# Nanobody substitutions against a sigma factor-like helix-turn-helix protein

The target was a sigma factor-like helix-turn-helix DNA-binding protein from Actinomycetes, or possibly one domain of it.

Target sequence: MEAHHDSNPLDRVHINDVLERLSTPHREVLTLRAWGLNEEEMAETLHLPVGTVRSRLHRARRCFQEAWYPSAA

Starting nanobody (VHH), numbered sequentially along the chain: QVQLVESGGGLVQAGGSLRLSCAASGIISSSYSMGWYRQAPGKERELVAGITLGLGLTYYADSVKGRFTISRDNAKNTVYLQMNSLKPEDTAVYYCAAINVYRGGPAYWGQGTQVTVSS

Here is the predicted structure of the unmutated complex.
């Protein structure tokens, strides 16, 4: 049984397992976003076009959800 | 439960240096990132610097690049902010944060340490 009903997700998920499913570029954009950077600041930091940051962030969020909730098929 | 305690703040003259420390108690996974934020009176809290362990990723706000250095001592569960060439504009309460990608932002905050830079 998946136990998401009243638990703190940090206590129930091994973050290392989630990070192993993410590519380095995906981990980078999620990290910068979590620090509070906007897409333009991310683009400057990573030396990427803003459009690339937007698409990468979108894909990184999907990959993160798949790793976090792997029972969803 | 994680608690973050900042130290090293104080009053310093412009051009001087301070070293802030953020000691963590409790379990911090190596996959957490850490950040220093600051808040001047009447202003919003802003990111100053961030650091990861596993990615080799660091970040500095433009206003502090070349003057501030963030570092991490994993054995002591401590993050440092070396602040050189301080300016009156750096005056603020400095907060340490533990940041989690799952939460999309800071999960834990310290109580803050005051830094005051006089001209």

All structures here were predicted, and every binding outcome was computed from them rather than measured.

## Methionine 34 to tyrosine

Should methionine 34 in CDR1 be changed to tyrosine, the prediction ran, recognition of the target would improve. Methionine had made no steady contact, and tyrosine only grazed target Trp35, although binder Leu55 gained packing against target Glu28. Any benefit was probably indirect. This variant became the best design so far.

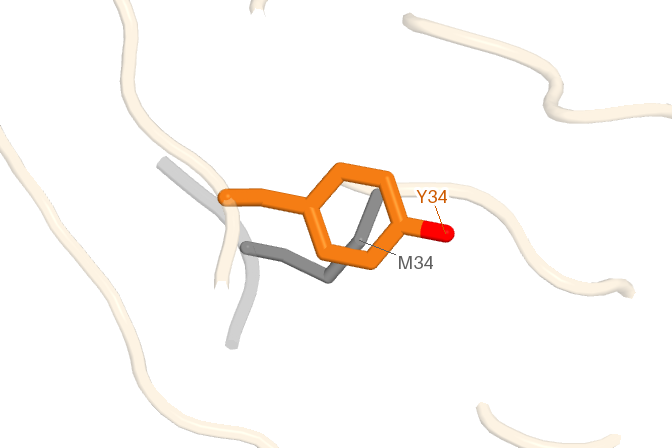
Methionine 34 to tyrosine, with the old side chain gray and the new one orange; target residues, blue in these close-ups, were too distant to be drawn. In every panel, a dashed line is a polar contact in that particular model; the discussion ignores those that don't recur across predictions.

## Tyrosine 32 to proline, serine 33 to threonine, leucine 57 to alanine

Introducing tyrosine 32 to proline, serine 33 to threonine and leucine 57 to alanine sharply lowered predicted affinity. The binder shifted, and its new Pro32 reached target Ile15, Asn16 and Leu19. However, Thr33 lacked serine's hydrogen bond to target Trp35, and Ala57 in CDR2 gave up leucine's packing on target Glu28 and Leu32. Either loss could have outweighed the gains. The variant was dropped.

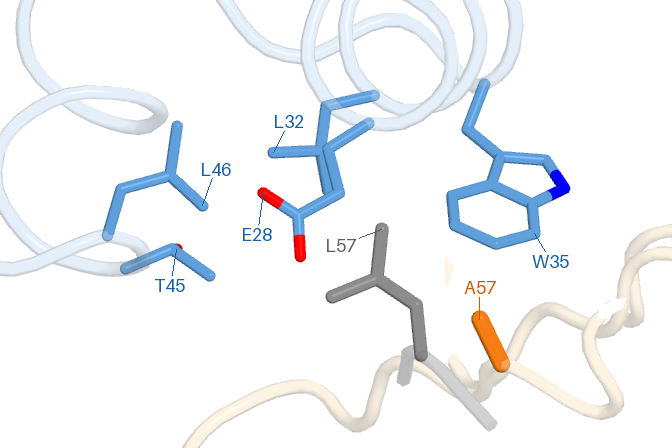
Leucine 57 to alanine, with target Glu28, Leu32, Trp35, Thr45 and Leu46.

## Tyrosine 102 to phenylalanine, arginine 103 to phenylalanine

Following substitution of both tyrosine 102 and arginine 103 with phenylalanine, the complex showed essentially unchanged predicted binding. In CDR3, Phe102 kept tyrosine's packing on target Phe64 and Trp68 and added Ile15, while position 103 made no steady contact either way. In this pose, an aromatic ring at 102 apparently sufficed. Neither substitution was kept.

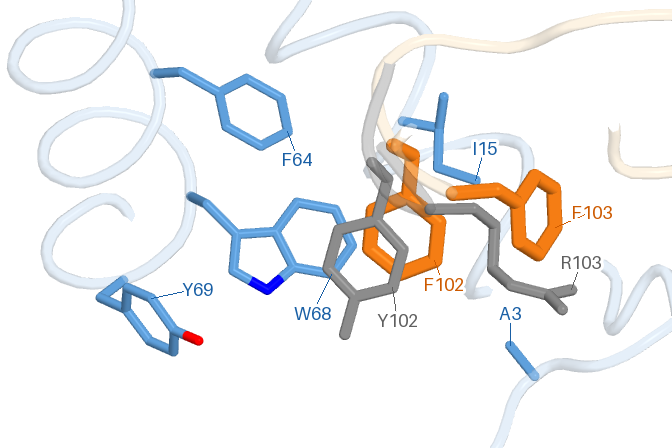
Phenylalanine at binder positions 102 and 103, with target Ile15, Phe64, Trp68 and Tyr69.

## Serine 30 to proline, serine 31 to aspartate, threonine 52 to asparagine

Modeling suggested that, upon changing serine 30 to proline, serine 31 to aspartate and threonine 52 to asparagine, the binder gained affinity. Neither new CDR1 residue held a steady contact, and Asn52 only brushed target Thr31 and Trp35, where threonine had packed on Trp35. Binder Leu55, Leu57 and Val101 all gained packing on target Thr31, suggesting a closer fit against that helix. No single substitution could be credited, and all three were carried forward.

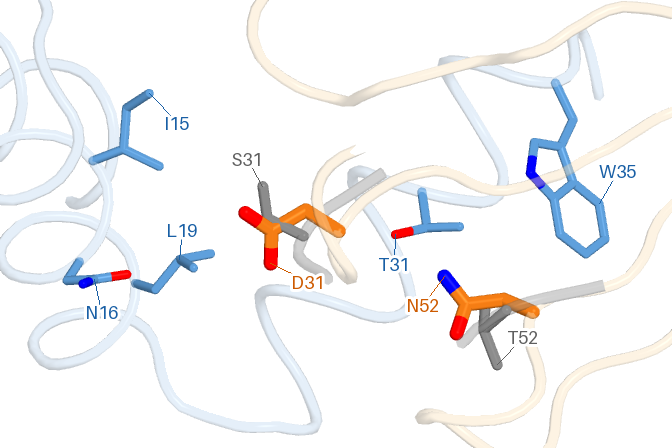
Serine 31 to aspartate and threonine 52 to asparagine, with target Ile15, Asn16, Leu19, Thr31 and Trp35.

## Leucine 57 to proline, tyrosine 102 to leucine, glycine 104 to isoleucine

Leucine 57 to proline, tyrosine 102 to leucine and glycine 104 to isoleucine were together expected to lower affinity severely. No reliable complex emerged. Binder Leu57 had covered target Glu28, Thr31 and Leu32, and Tyr102 had lain against target Ile15, Leu19, Phe64 and Trp68. Both patches were therefore disturbed at once, and proline may also have distorted CDR2. The variant was set aside.

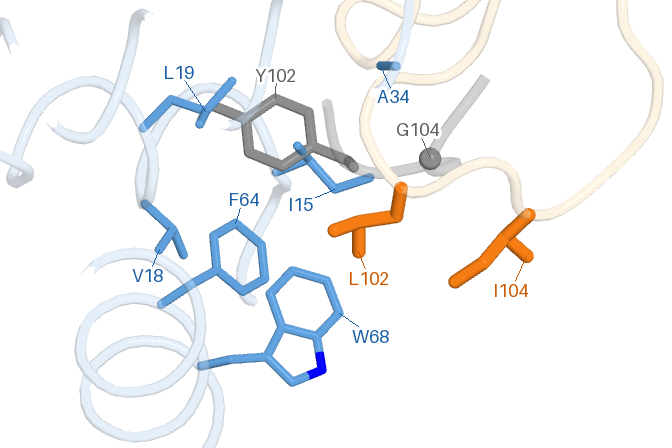
Tyrosine 102 to leucine and glycine 104 to isoleucine, with target Ile15, Leu19, Ala34, Phe64 and Trp68.

## Leucine 55 to isoleucine, glycine 105 to leucine

On a quick computational pass, leucine 55 to isoleucine with glycine 105 to leucine seemed to help binding. Ile55 kept the packing on target Arg27 and Glu28 and exchanged Thr31 for Thr24, while Leu105 made no steady contact. The pose shifted, bringing binder Pro30 and Asp31 onto target Ile15 and giving Tyr34 a backbone hydrogen bond to target Trp35. Among the losses was a salt bridge from binder Lys65 to target Glu44.

In this arrangement, binder Asn52 hydrogen-bonded to target Thr31, Tyr102 hydrogen-bonded to target Arg27, and Arg103 lay on target Phe64 and Trp68. The gain may have come from this overall reseating. With both substitutions, the variant became the best design so far.

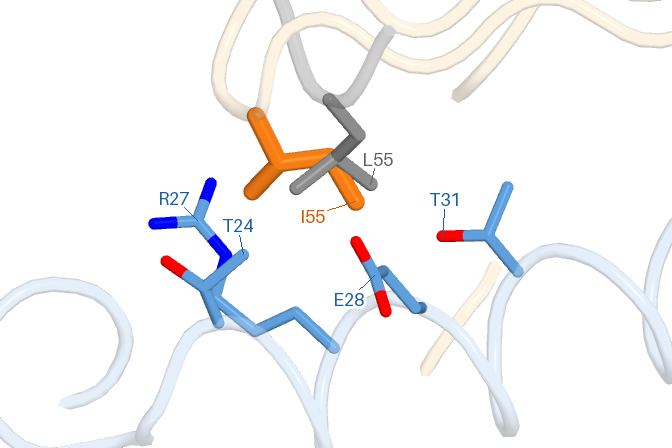
Leucine 55 to isoleucine, with target Thr24, Arg27, Glu28 and Thr31.

## Isoleucine 51 to tyrosine, asparagine 52 to isoleucine

Were isoleucine 51 changed to tyrosine and asparagine 52 to isoleucine, recognition was predicted to deteriorate badly. The binder could not be placed with confidence. Its Asn52 had packed on target Thr31 and Trp35 and hydrogen-bonded to Thr31, a bond an isoleucine side chain cannot make. Binder Ile51 had hardly met the target, so a bulky ring there may have disturbed the nanobody itself. Both were discarded.

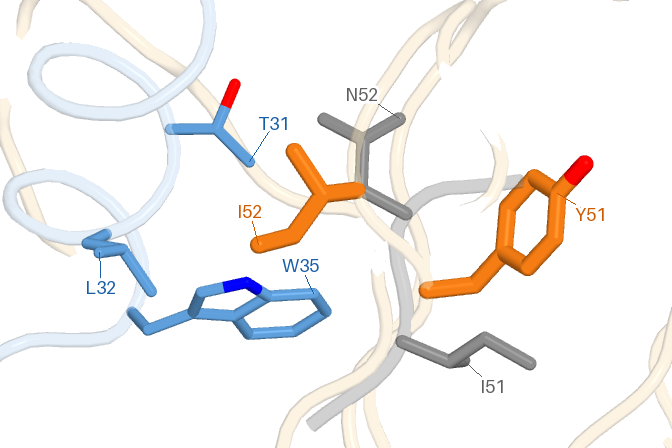
Isoleucine 51 to tyrosine and asparagine 52 to isoleucine, with target Thr31, Leu32 and Trp35.

## Isoleucine 99 to valine, tyrosine 102 to phenylalanine, arginine 103 to phenylalanine

Introducing isoleucine 99 to valine, with phenylalanine replacing tyrosine 102 and arginine 103, lowered predicted affinity. Val99 kept target Ala34 and added Trp35, but Phe102 lost target Arg27 and Phe103 lost target Phe64. The two phenylalanines had been tolerated earlier, when the residues they replaced did less at the interface, so the new pose may have made them costly. The variant was not kept.

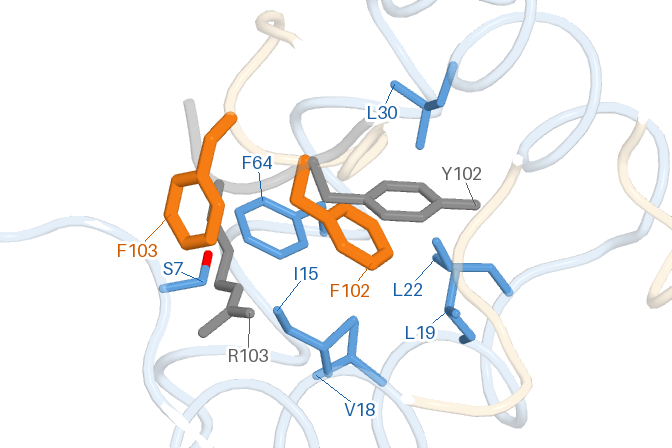
Phenylalanine at binder positions 102 and 103, with target Val18, Leu19, Leu22, Leu30 and Phe64.

## Tyrosine 102 to phenylalanine

Following tyrosine 102 to phenylalanine alone, the modeled complex showed impaired binding. The ring still packed on target Leu19, Leu22, Leu30 and Phe64, but both the hydrogen bond and the packing with target Arg27 disappeared. Binder Arg103 also left target Phe64 and Trp68. Since only a hydroxyl had been removed, that group probably helped anchor CDR3 in this pose. Tyrosine stayed.

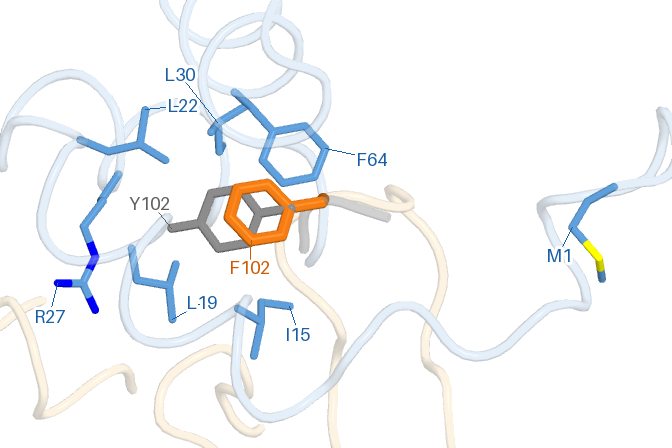
Tyrosine 102 to phenylalanine, with target Ile15, Leu19, Leu22, Arg27, Leu30 and Phe64.

## Arginine 103 to alanine, glycine 104 to aspartate, leucine 105 to arginine

Modeling suggested that the binder lost affinity upon changing arginine 103 to alanine, glycine 104 to aspartate and leucine 105 to arginine. None of the new residues held a steady contact, and arginine's packing on target Phe64 and Trp68 was gone. The binder moved, and its Ser29 gained a hydrogen bond to target Asn16 and its Asp31 a salt bridge to target Arg27. These apparently did not repay the lost packing, which included CDR1 against target Ile15. The variant was dropped.

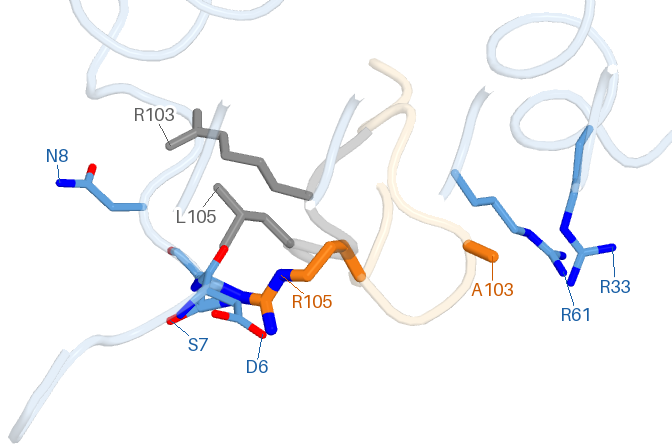
Arginine 103 to alanine and leucine 105 to arginine, with the old binder laid onto the new pose near target Asp6, Ser7, Asn8, Arg33 and Arg61.

## Arginine 103 to phenylalanine

Arginine 103 to phenylalanine, on its own, was expected to lower affinity. Phenylalanine packed on the same target residues, Phe64 and Trp68, though binder Tyr102 lost its packing on target Arg27. Arginine's flexible chain and flat charged group may have suited those rings without displacing its neighbor, but the contacts explained the result only partly. Arginine was retained.

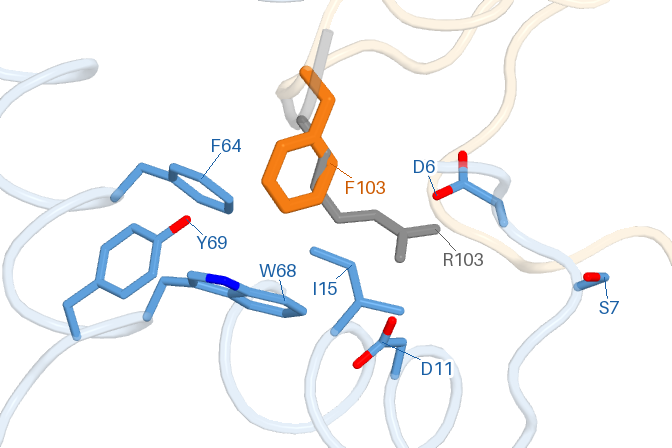
Arginine 103 to phenylalanine, with target Asp11, Ile15, Phe64, Trp68 and Tyr69.

## Proline 106 to asparagine

At a quick look, proline 106 to asparagine seemed neutral for predicted binding. Proline had packed on target His4, near the N-terminus, whereas asparagine made no steady contact. That loop contact therefore appeared to matter little. The best design so far kept its proline.

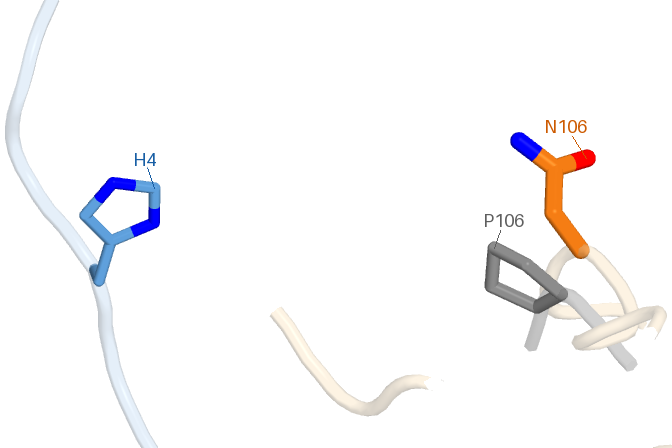
Proline 106 to asparagine, with target His4.

## Proline 30 to isoleucine, valine 101 to tyrosine, glycine 104 to lysine

Should proline 30 become isoleucine, valine 101 tyrosine and glycine 104 lysine, the models indicated, recognition would deteriorate. In a shifted pose, Tyr101 took over target Leu19 and Leu22 from binder Tyr102, suggesting that the rings competed for one hydrophobic patch. Ile30 lacked proline's packing on target Ile15 and Leu19, and binder Tyr34 lost its backbone bond to target Trp35. Lys104 did hydrogen-bond to target Tyr69, but the variant was not carried forward.

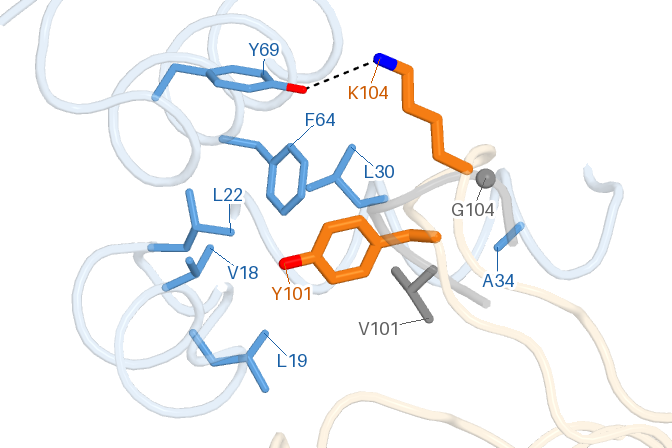
Valine 101 to tyrosine and glycine 104 to lysine, with target Leu19, Leu22, Leu30, Phe64 and Tyr69.

## Isoleucine 99 to valine, glycine 104 to isoleucine

Introducing isoleucine 99 to valine and glycine 104 to isoleucine reduced computed affinity. Val99 still packed on target Ala34, and Ile104 reached target Phe64 and Trp68, where glycine had no steady contact. Meanwhile, binder Tyr102 lost its hydrogen bond and packing with target Arg27. The added bulk may have pulled CDR3 out of position. Neither substitution was kept.

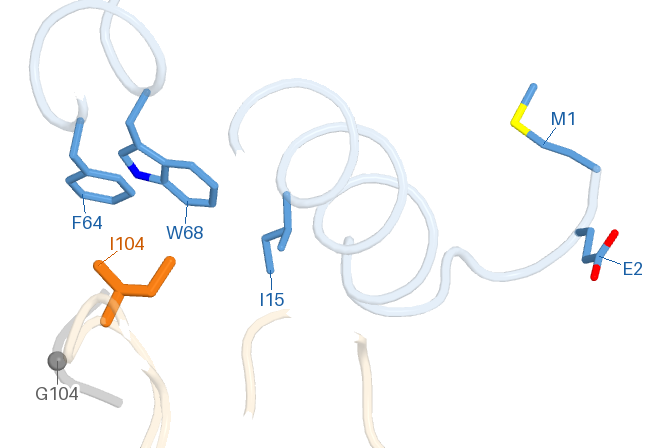
Glycine 104 to isoleucine, with target Ile15, Phe64 and Trp68.

## Asparagine 52 to alanine, isoleucine 99 to valine, tyrosine 102 to arginine

Following asparagine 52 to alanine, isoleucine 99 to valine and tyrosine 102 to arginine, the complex showed weaker predicted binding. Ala52 lost target Thr31, while Val99 added target Trp35. As the pose changed, Arg102 left the target's leucine patch, formed a salt bridge with target Asp11 and a hydrogen bond to Tyr69, and replaced binder Arg103 on target Phe64 and Trp68. Such polar contacts were probably a poor trade for those given up. The variant was discarded.

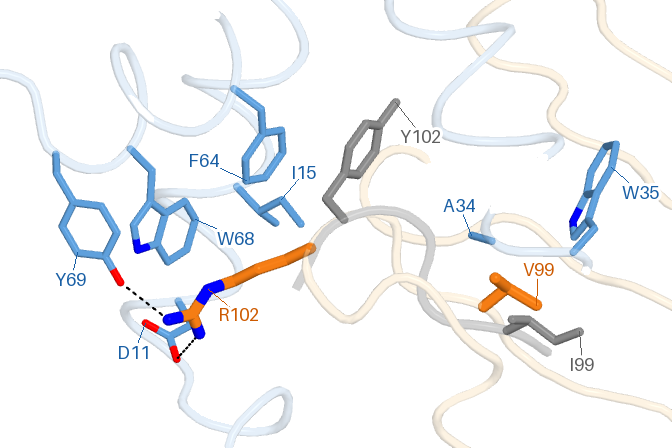
Tyrosine 102 to arginine and isoleucine 99 to valine, with target Asp11, Ala34, Trp35, Phe64, Trp68 and Tyr69.

## Glycine 104 to methionine

Modeling suggested that, upon changing glycine 104 to methionine, the binder lost affinity. Methionine packed on target Phe64 and Trp68, but binder Arg103 lost Phe64 and Tyr102 lost its hold on target Arg27. This echoed isoleucine at 104, now with no accompanying substitution. Glycine, which was kept, probably allowed the loop shape that its neighbors needed.

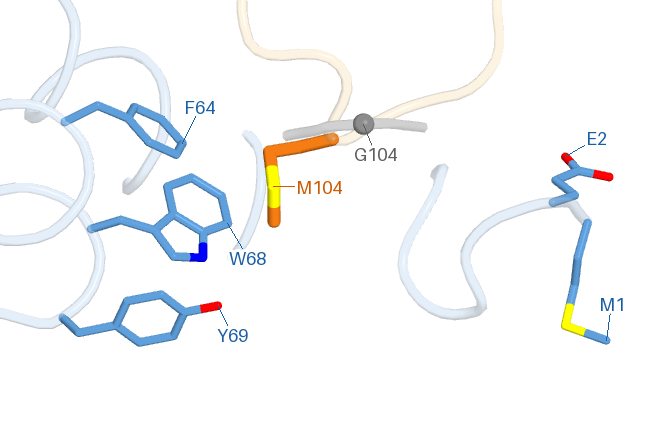
Glycine 104 to methionine, with target Phe64, Trp68 and Tyr69.

## Glycine 35 to histidine, glycine 54 to isoleucine

Glycine 35 to histidine and glycine 54 to isoleucine in the binder were expected to lower affinity drastically. The prediction gave no trustworthy arrangement. Binder Gly35 had sat just within reach of target Trp35, and Gly54 of target Arg27. Large side chains may have clashed there or strained the backbone, though the two effects were not separated. Both glycines stayed.

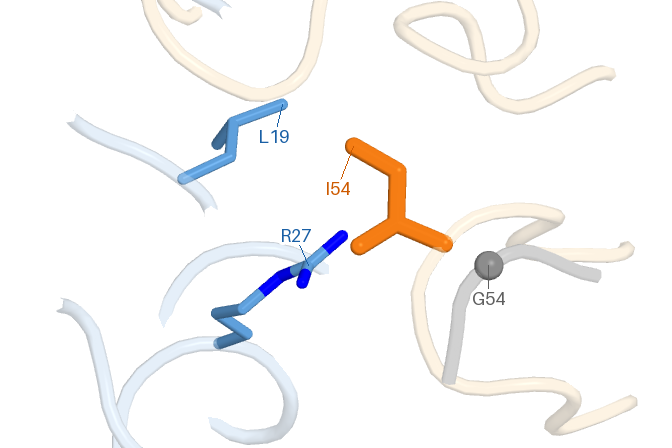
Glycine 54 to isoleucine, with the variant laid onto the earlier design's pose beside target Leu19 and Arg27.

## Leucine 57 to asparagine, isoleucine 99 to phenylalanine, tyrosine 102 to proline

A quick modeling pass on leucine 57 to asparagine, isoleucine 99 to phenylalanine and tyrosine 102 to proline suggested serious harm to binding. No dependable pose was found. Asparagine put a polar group where leucine had covered target Thr31, Leu32 and Trp35, phenylalanine may have crowded target Ala34, and proline removed tyrosine's ring and hydroxyl. Any of these could have contributed, and the variant was dropped.

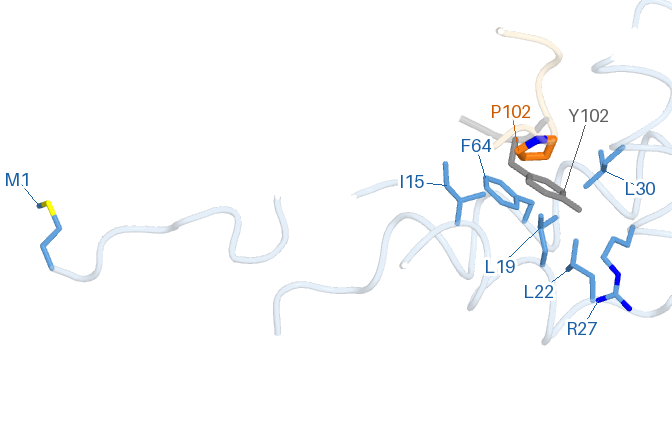
Tyrosine 102 to proline, with target Leu19, Leu22, Arg27, Leu30 and Phe64.

## Isoleucine 55 to valine

Were isoleucine 55 shortened to valine, recognition was predicted to deteriorate sharply. Valine kept target Arg27 and Glu28 but no longer reached Thr24. The binder shifted, with its Pro30 losing target Ile15 and its Arg103 losing target Phe64. This was a large effect for one methylene group, suggesting that the side chain's reach helped set the whole pose. Isoleucine was retained.

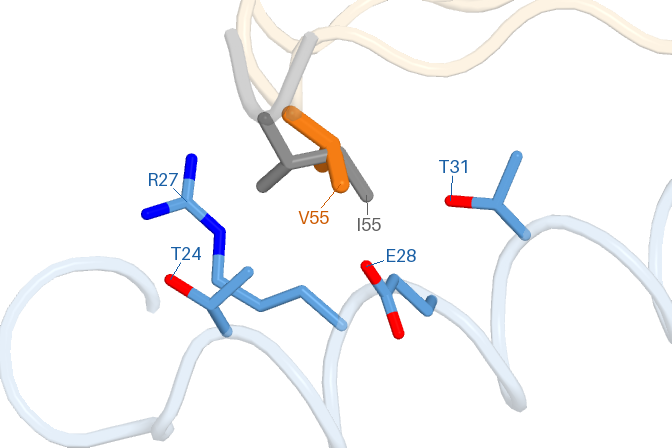
Isoleucine 55 to valine, with target Thr24, Arg27, Glu28 and Thr31.

## The final design and what the predictions favored

The best design overall carried serine 30 to proline, serine 31 to aspartate, methionine 34 to tyrosine, threonine 52 to asparagine, leucine 55 to isoleucine and glycine 105 to leucine. Its predicted binding was far better than that of the starting nanobody, and its interface was modeled with confidence.

Final sequence: QVQLVESGGGLVQAGGSLRLSCAASGIISPDYSYGWYRQAPGKERELVAGINLGIGLTYYADSVKGRFTISRDNAKNTVYLQMNSLKPEDTAVYYCAAINVYRGLPAYWGQGTQVTVSS

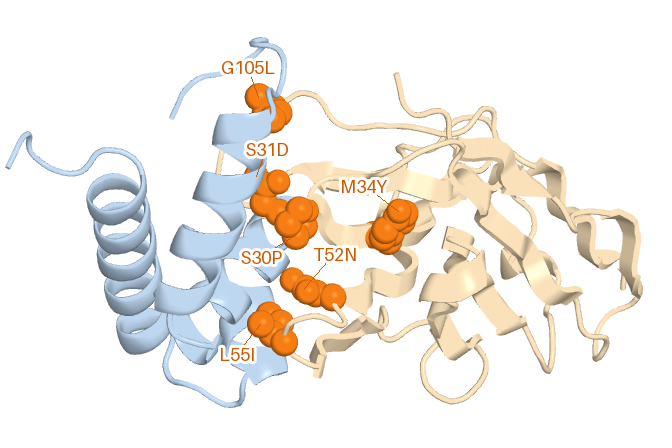
The whole final complex, with the target pale blue, the binder pale orange and the side chains that differ from the start as orange spheres.

The predictions favored a binder that surrounded target Trp35, with hydrogen bonds from Ser33 and Tyr37, a backbone bond from Tyr34, and packing from Leu47, Asn52, Leu57 and Tyr59. Along the preceding target helix, they favored isoleucine over valine at binder position 55, against target Thr24, Arg27 and Glu28. A small polar residue at 52 and leucine at 57 suited target Thr31, although both were tested only alongside other substitutions.

In CDR3, they favored tyrosine at 102, with its ring on target Leu19, Leu22, Leu30 and Phe64 and a hydrogen bond to target Arg27. Arginine at 103 suited target Phe64 and Trp68, and glycine was preferred at 104. Modest aliphatic residues at binder 99 and 101 covered target Ala34, Leu30 and Thr31, while binder Pro30 covered target Ile15 and Leu19. The contact with target His4 seemed dispensable.

The predictions argued against shortening binder residue 55, removing the hydroxyl at 102 in this pose, or adding bulk at 104. Less certainly, they disfavored large residues at binder 35 and 54, and new polar contacts gained at the expense of established packing.